# An antibody Fv against a RelE/ParE family toxin

The target was a bacterial RelE/ParE family toxin from a type II toxin-antitoxin system.

Target sequence: MTYSVSIKQSAAKAIDKLPREDRLRIITAIDQLKINPIAGSVLKGEFSGLRRIRIGSYRVVYEVQEQKLVVLVVRIGHRREVYR

The site combined a helical face, spanning Ile15 to Ile35, with the toxin's N-terminus and adjoining strand. It offered hydrophobic side chains, including Leu24 and Ile27, among charged ones such as Asp16, Arg23, Asp31 and Lys34.

Starting antibody: VH: DVQLQESGPSLVKPSQTLSLTCSVTGDSISRGVWSWIRKFPGNRLEYMGFVDHSGNTLYNPSLKSRISITRDTSKNQYYLDLNSVTTEDTATYYCANGKLSYWGQGTLVTVSA VL: DIVLTQSPATLSVTPGNSVSLSCRASQSFVYFLHWYQQKSHESPRLLIKYAEALESGIPSRFSGSGSGTDFTLSINSVETEDFGMYFCQQGMSNPATFGGGTKLEIK

The two are predicted to dock like this:
Amino acid sequence: MTYSVSIKQSAAKAIDKLPREDRLRIITAIDQLKINPIAGSVLKGEFSGLRRIRIGSYRVVYEVQEQKLVVLVVRIGHRREVYR
Amino acid sequence: DVQLQESGPSLVKPSQTLSLTCSVTGDSISRGVWSWIRKFPGNRLEYMGFVDHSGNTLYNPSLKSRISITRDTSKNQYYLDLNSVTTEDTATYYCANGKLSYWGQGTLVTVSA
Amino acid sequence: DIVLTQSPATLSVTPGNSVSLSCRASQSFVYFLHWYQQKSHESPRLLIKYAEALESGIPSRFSGSGSGTDFTLSINSVETEDFGMYFCQQGMSNPATFGGGTKLEIK
């Protein structure tokens, strides 16, 4: 299964505020989700239906929309803040 | 380093199937994504499709059901079949990895009666 | 499909001068825009990935910028080896699409 990527505006704003090196690593990791959308861990509770990948101290929270073949990036942030 | 090389006929008749092979060295095609791209006369590039590590494919809708991309991991090769060709399919065909950072040298295929 | 429109179609430049090549997208997107060089009788060569990141082994005179619908490839102090075709490519939406190219030629 091969997916397109969509990035919510709030997540894109968060990416743009990151240091250049971190931004590139996160964008590269998001691109890889197109090939392996289930790479991230499944989240529960308030974030049920979403997945998460770890890039250093950052987390990328995303949804796999199987019917549309879209990976929707919902949140990006530091591990201590992204779930708030 | 990864190297890719296209092989196959340089001339195909209209209505026949265009069949090409990409031979890959320096990496295993059982990992990653492996693409076909073509360049028409006049420098227009078209992404044709890929096969991934699990054997799943994605095809450009413009090629509809005419295209098939397959692989043979034991030979470290993957293949393009394009059915029912016309002269509009005349192009230089490239194989490339998924990031399009490694490309083959390209092979010109002419479709002519 | 996302249509990428490159301009100008041909750009004539004297070596040593700087140039900018334009890629305009039919739909707004971020990050997943890439630039390639293709010299005569050669395969395409990846120059810039993710709009701004220089590919390993590419000279620092190349740079990329832009977001939304407008993306730019810049070449500072063009060298004779830089003449050839330049293509942009989007990787945001399937199918991936390429721009029509800009030919960089000696003035």
């Amino acid at each position: 299964m091969t997916y397109s990527v969509s990035i919510k505006q709030s997540a894109a704003k968060a990416i743009d505020k990151l240091p250049r090196e971190d931004r590139l690593r996160i964008i590269t990791a998001i691109d890889q989700l197109k090939i392996n959308p289930i790479a991230g861990s499944v989240l529960k509770g308030e974030f049920s239906g979403l997945r998460r990948i770890r890039i250093g101290s950052y987390r990328v929270v995303y949804e796999v929309q199987e019917q549309k073949l879209v990976v929707l990036v919902v949140r990006i942030g530091h591990r201590r803040e992204v779930y708030r | 380093d990864v190297q890719l090389q296209e092989s196959g006929p340089s001339l195909v008749k209209p209505s026949q199937t265009l069949s090409l092979t990409c031979s890959v060295t320096g990496d295993s095609i059982s990992r990653g994504v492996w693409s076909w791209i073509r360049k028409f006369p006049g420098n227009r590039l078209e992404y044709m499709g890929f096969v991934d590590h699990s054997g799943n494919t994605l095809y450009n809708p413009s090629l509809k059901s005419r295209i098939s991309i397959t692989r043979d991991t034991s030979k470290n090769q993957y293949y393009l079949d394009l059915n029912s060709v016309t002269t509009e399919d005349t192009a230089t065909y490239y194989c490339a990895n998924g990031k399009l950072s490694y490309w083959g040298q390209g092979t010109l295929v002419t479709v002519s009666a | 499909d996302i249509v990428l429109t490159q301009s100008p179609a041909t750009l004539s430049v004297t070596p040593g001068n700087s140039v900018s090549l334009s890629c305009r997208a039919s739909q707004s997107f971020v990050y997943f825009l890439h630039w390639y060089q293709q010299k005569s009788h050669e395969s395409p060569r990846l120059l810039i990935k993710y709009a701004e990141a220089l590919e390993s082994g590419i000279p620092s005179r190349f740079s990329g910028s832009g977001s939304g619908t407008d993306f730019t490839l810049s070449i500072n102090s063009v060298e004779t080896e830089d003449f050839g075709m330049y293509f942009c490519q989007q990787g945001m939406s399937n199918p991936a699409t390429f721009g029509g190219g800009t030919k960089l030629e000696i003035k």

Heavy-chain (HC) and light-chain (LC) residues are numbered sequentially along each chain; residues without a chain label belong to the toxin. All structures and binding changes were computed from modelled interfaces, not measured.

## LC methionine 92 to isoleucine

For LC methionine 92 to isoleucine, the predicted outcome was a gain of affinity. Both versions of this CDR-L3 residue lay against Val5 and made a main-chain hydrogen bond with it. The unchanged contacts did not explain the gain, although a β-branched side chain may suit pairing with a strand. The variant became the current lead.

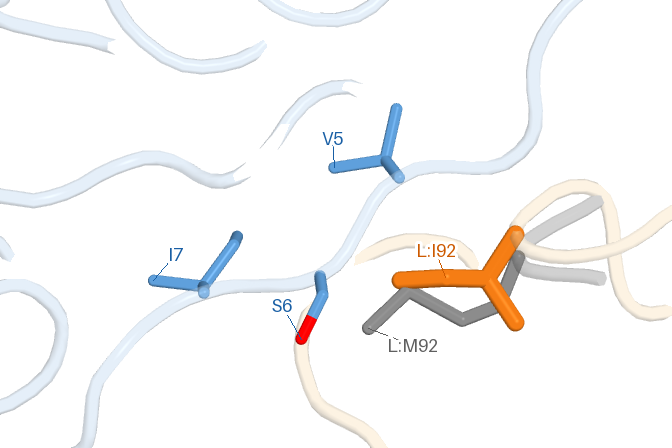
LC methionine 92 to isoleucine near Val5, Ser6 and Ile7, with the old side chain gray, the new one orange and the toxin's residues blue. Each close-up shows one of several predicted models, with close polar atoms joined by dashes; the text follows the consensus of the predictions, so the two can differ.

## LC tyrosine 50 to tryptophan

In the LC tryptophan 50 variant, predicted recognition of the toxin was poorer. In CDR-L2, tyrosine had covered Leu24, Ile27, Thr28 and Asp31 while hydrogen-bonding to Asp31. Tryptophan lost that bond and the Thr28 contact, suggesting that a larger ring could not replace a well-placed hydroxyl. The change was dropped.

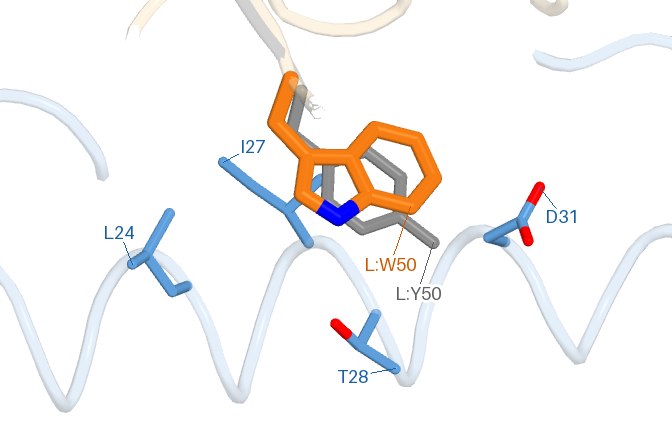
LC tyrosine 50 to tryptophan beside Leu24, Ile27, Thr28 and Asp31.

## HC leucine 58 to valine, LC tyrosine 50 to glutamate and LC glycine 91 to aspartate

This variant's affinity was estimated to be far below that of the current lead. HC Val58 still met Thr2, but LC Glu50 retained only Ile27. LC Asp91 gained a salt bridge to Lys34 while approaching the like-charged Asp31, and contacts with Leu24 and Ile35 disappeared elsewhere. Lost packing and charge repulsion probably both contributed, and nothing was kept.

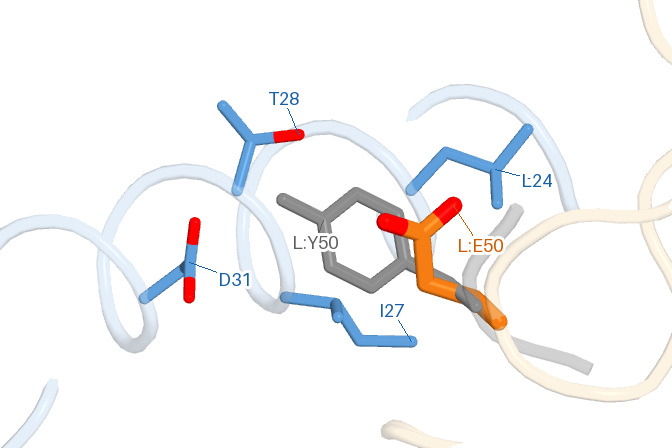
LC tyrosine 50 to glutamate beside Leu24, Ile27, Thr28 and Asp31.

## HC histidine 53 to leucine, LC glycine 91 to serine and LC alanine 96 to tyrosine

With these changes, modelled recognition improved over the current lead. LC Ser91 preserved a backbone hydrogen bond to Lys34, and LC Tyr96 added a hydrogen bond to that lysine, which alanine had not reached. HC Leu53 grazed Ile35 and HC Asp52 settled against it, while LC Asn94 lost its bond to Ser4. No single change could be credited; all three were carried forward.

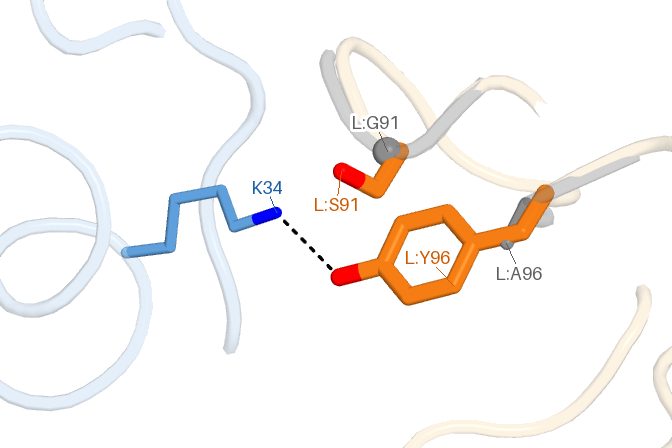
LC glycine 91 to serine and LC alanine 96 to tyrosine around Lys34.

## HC serine 54 to glycine

Set against the current lead, the HC glycine 54 variant was predicted to bind about equally. Neither residue made a stable toxin contact from this CDR-H2 position, and serine stayed.

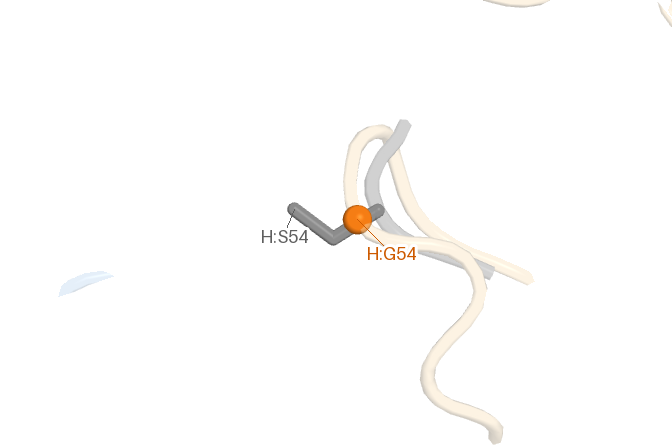
HC serine 54 to glycine, with no toxin residue close enough to draw.

## HC serine 54 to glycine, LC glutamate 52 to isoleucine and LC serine 93 to glutamine

For this combination, the predicted outcome was a loss of affinity. LC Ile52 gave up glutamate's salt bridge to Arg23 and made a backbone hydrogen bond to Arg20. LC Gln93, like serine, only brushed Ser4. Since HC Gly54 had been neutral alone, the LC changes were the likelier cause, but they could not be separated. The set was discarded.

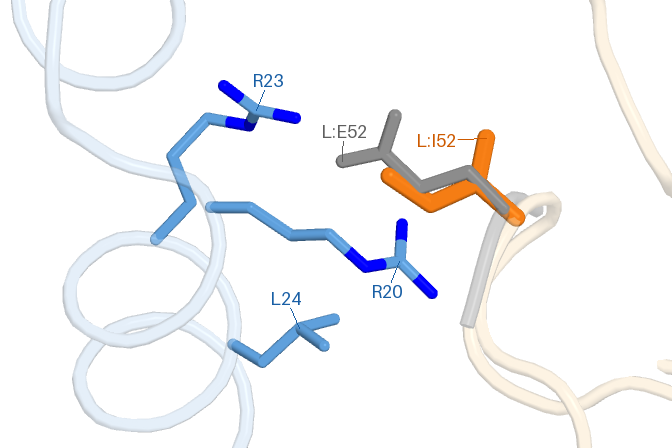
LC glutamate 52 to isoleucine near Arg20, Arg23 and Leu24.

## HC aspartate 52 to tyrosine, LC tyrosine 31 to histidine and LC tyrosine 50 to glutamate

In this variant, computed recognition was much poorer. No reliable binding arrangement emerged, so the new contacts were unknown. In the current lead, LC Tyr31 of CDR-L1 lay across Ile7, Ala12, Ile15 and Ile27 and hydrogen-bonded to Asp16 and the Ala12 backbone. Removing it together with LC Tyr50 plausibly cost two anchors, while HC Asp52's contact with Ile35 was also at stake. None was adopted.

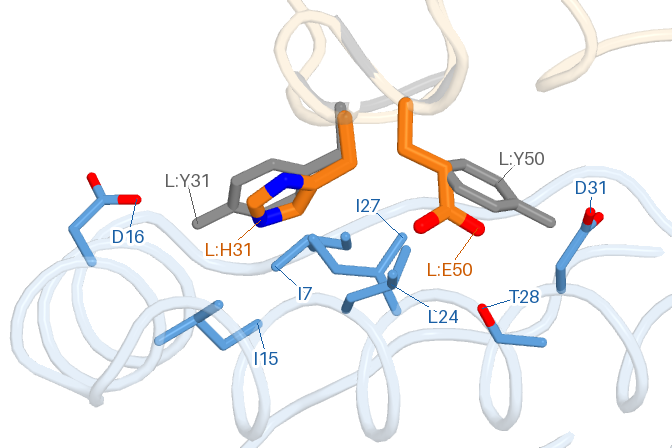
LC tyrosine 31 to histidine and LC tyrosine 50 to glutamate, overlaid on the earlier design's pose near Ile15, Asp16, Ile27 and Asp31.

## LC valine 30 to isoleucine, LC tyrosine 50 to histidine and LC glutamate 52 to leucine

The estimated affinity of this variant fell far short of the current lead's. LC Ile30 extended its reach from Ile7 to Ala12 and Ile15, and LC Leu52 traded the Arg23 salt bridge for Leu24 packing and a backbone bond to Arg20. LC His50, however, held only Ile27, and other contacts with Ile7 and Ile35 vanished. The added packing apparently could not compensate, and the variant was set aside.

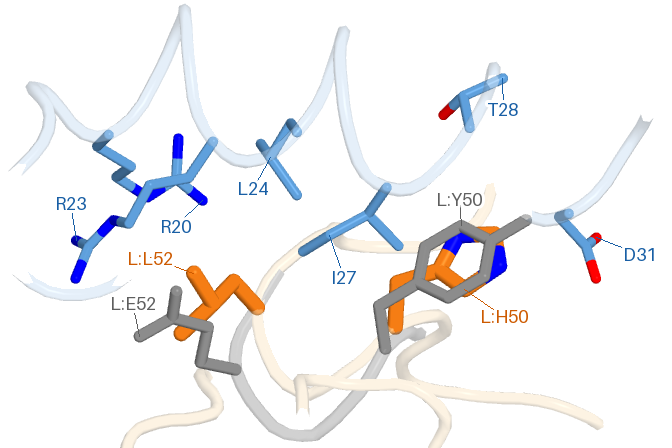
LC tyrosine 50 to histidine and LC glutamate 52 to leucine near Arg20, Arg23, Leu24, Ile27, Thr28 and Asp31.

## HC asparagine 56 to lysine

With HC lysine 56, predicted recognition roughly equalled that of the current lead. Neither side chain engaged the toxin consistently, so the added charge had no evident partner. Asparagine was retained.

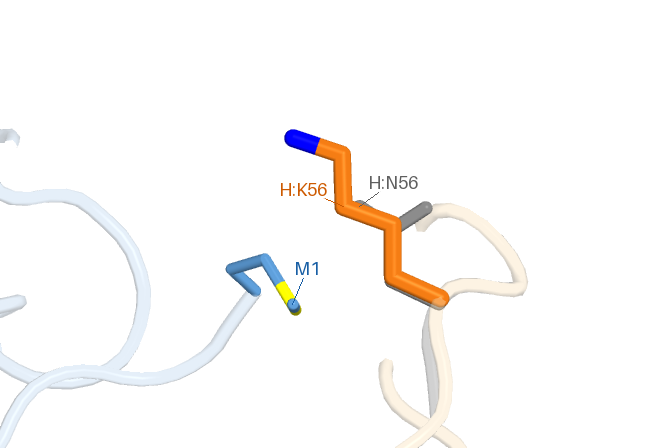
HC asparagine 56 to lysine near Met1.

## HC isoleucine 29 to valine

Compared with the current lead, the HC valine 29 variant was computed to bind about as well. This CDR-H1 position lay away from the toxin with either side chain, and isoleucine remained.

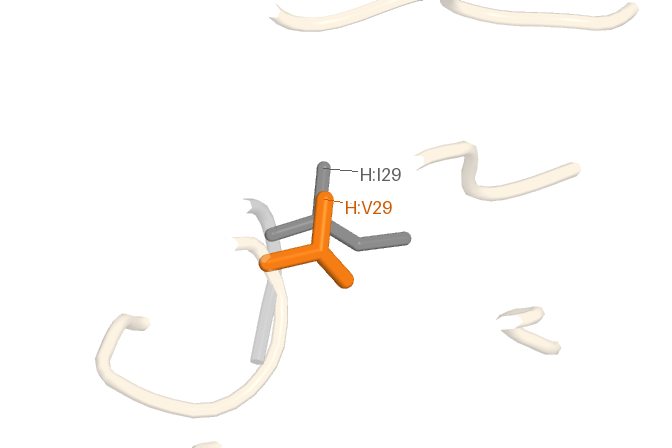
HC isoleucine 29 to valine, with no toxin residue within drawing range.

## HC phenylalanine 50 to asparagine, LC tyrosine 31 to tryptophan and LC tyrosine 50 to lysine

The predicted outcome here was a large loss of affinity. LC Trp31 added packing on Ile30 but lost the hydrogen bonds to Asp16 and Ala12. LC Lys50 formed a salt bridge with Asp31 but left Leu24. HC Asn50 only skimmed Thr2, where phenylalanine had covered Thr2 and Ile35, and LC Tyr96 released Lys34. Bulk and complementary charge seemed poor substitutes for the tyrosines, although no change was isolated. All were dropped.

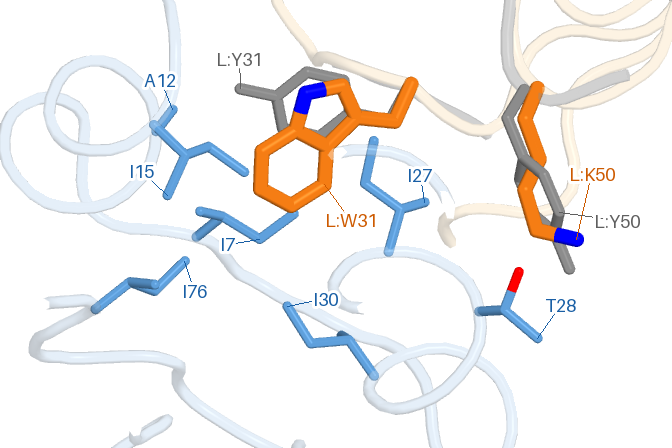
LC tyrosine 31 to tryptophan and LC tyrosine 50 to lysine near Ile7, Ala12, Ile15, Ile27, Thr28 and Ile30.

## HC phenylalanine 50 to glycine, LC phenylalanine 32 to tyrosine and LC serine 93 to threonine

In this variant, modelled recognition was poorer. LC Tyr32 gained a hydrogen bond to the Ile27 backbone but lost phenylalanine's contact with Ile30. LC Thr93 bonded to Ser4, while HC Gly50 abandoned Thr2 and Ile35. The new bonds may not have repaid the lost nonpolar contact, and the current lead stood.

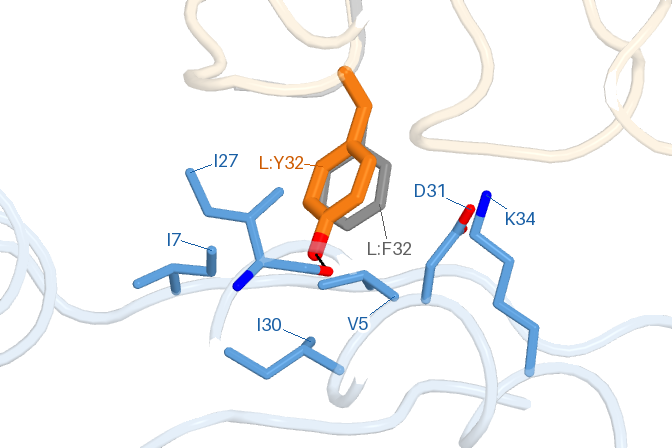
LC phenylalanine 32 to tyrosine near Ile27, Ile30 and Asp31.

## HC phenylalanine 50 to serine, LC phenylalanine 29 to valine and LC glutamate 52 to isoleucine

This variant's affinity was estimated to be higher than that of the current lead. LC Ile52 again exchanged the Arg23 salt bridge for a backbone bond to Arg20, but now also rested on Leu24. LC Tyr31 gained Arg23 while losing Ile7 and its Ala12 bond, and LC Asn94 recovered Ser4. HC Ser50 and LC Val29 made no lasting contact, and HC Asp52 left Ile35.

These mixed shifts did not identify the cause, but neither the HC Phe50 ring nor the salt bridge appeared essential. All three changes entered the current lead.

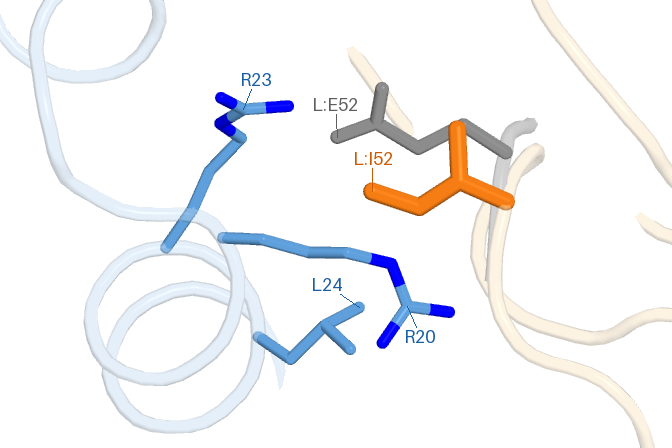
LC glutamate 52 to isoleucine beside Arg20, Arg23 and Leu24.

## LC tyrosine 96 to isoleucine

With LC isoleucine 96, predicted recognition was about equal to the current lead's. The side-chain hydrogen bond to Lys34 disappeared, while LC Asn94 gained one to the Thr2 backbone. Tyrosine's bond was therefore either modest in value or offset. Tyrosine stayed.

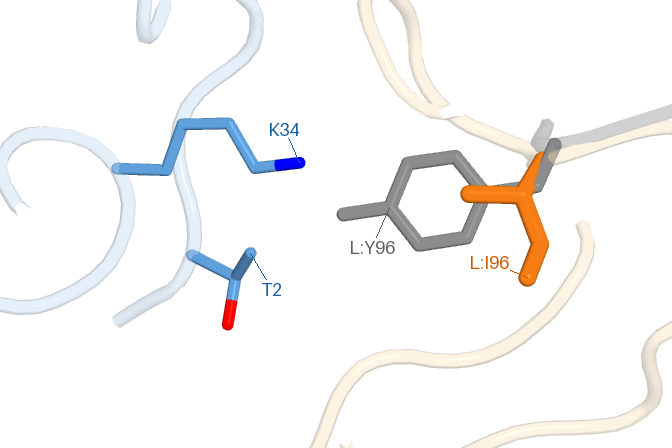
LC tyrosine 96 to isoleucine near Thr2 and Lys34.

## HC aspartate 52 to asparagine, LC phenylalanine 32 to tyrosine and LC tyrosine 96 to phenylalanine

Against the current lead, this variant was predicted to bind more weakly. HC Asn52 remained marginal, and LC Phe96 lost the Lys34 bond, a loss that had been tolerated with isoleucine. LC Tyr32 again exchanged Ile30 packing for a bond to the Ile27 backbone. That made its hydroxyl the main suspect, though it was never tested alone. The changes were not kept.

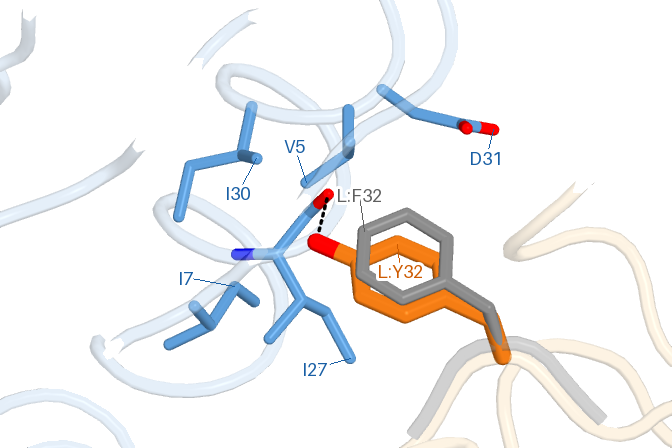
LC phenylalanine 32 to tyrosine among Val5, Ile7, Ile27, Ile30 and Asp31.

## The final design

The best design carried HC Ser50 and Leu53 with LC Val29, Ile52, Ser91, Ile92 and Tyr96. It had a confidently modelled interface and was predicted to bind far better than the starting antibody.

Final sequence: VH: DVQLQESGPSLVKPSQTLSLTCSVTGDSISRGVWSWIRKFPGNRLEYMGSVDLSGNTLYNPSLKSRISITRDTSKNQYYLDLNSVTTEDTATYYCANGKLSYWGQGTLVTVSA VL: DIVLTQSPATLSVTPGNSVSLSCRASQSVVYFLHWYQQKSHESPRLLIKYAIALESGIPSRFSGSGSGTDFTLSINSVETEDFGMYFCQQSISNPYTFGGGTKLEIK

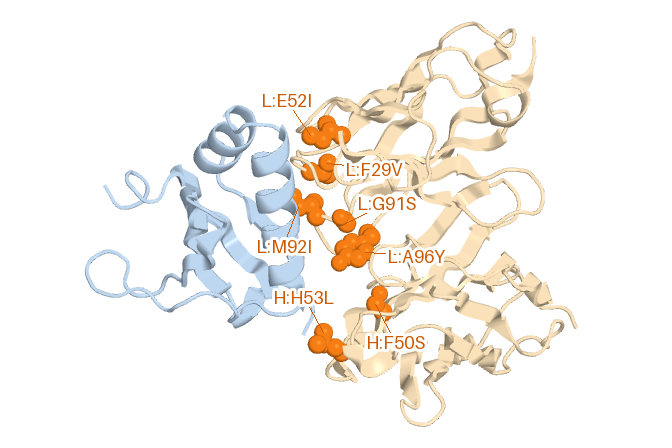
The final complex, with the toxin pale blue, the antibody pale orange and side chains that differ from the start as orange spheres.

## What the toxin wanted from a binder

The predictions favored three LC aromatics around Ile27: LC Tyr31 reaching Asp16, LC Tyr50 reaching Asp31, and LC Phe32 against Ile30. The tyrosines combined nonpolar cover with a hydrogen bond to an acid, whereas position 32 seemed to prefer a plain ring. LC Ile92 suited the Val5 strand, and a small, neutral LC residue 91 maintained the backbone bond to Lys34. Isoleucine at LC 52 could cover Leu24, although its value depended on the accompanying changes. LC 96 and the peripheral HC positions changed singly were tolerant.

The predictions argued against replacing LC Tyr31 or Tyr50, bringing acidic side chains near Asp31, and sacrificing packing on the helical face for an extra polar contact.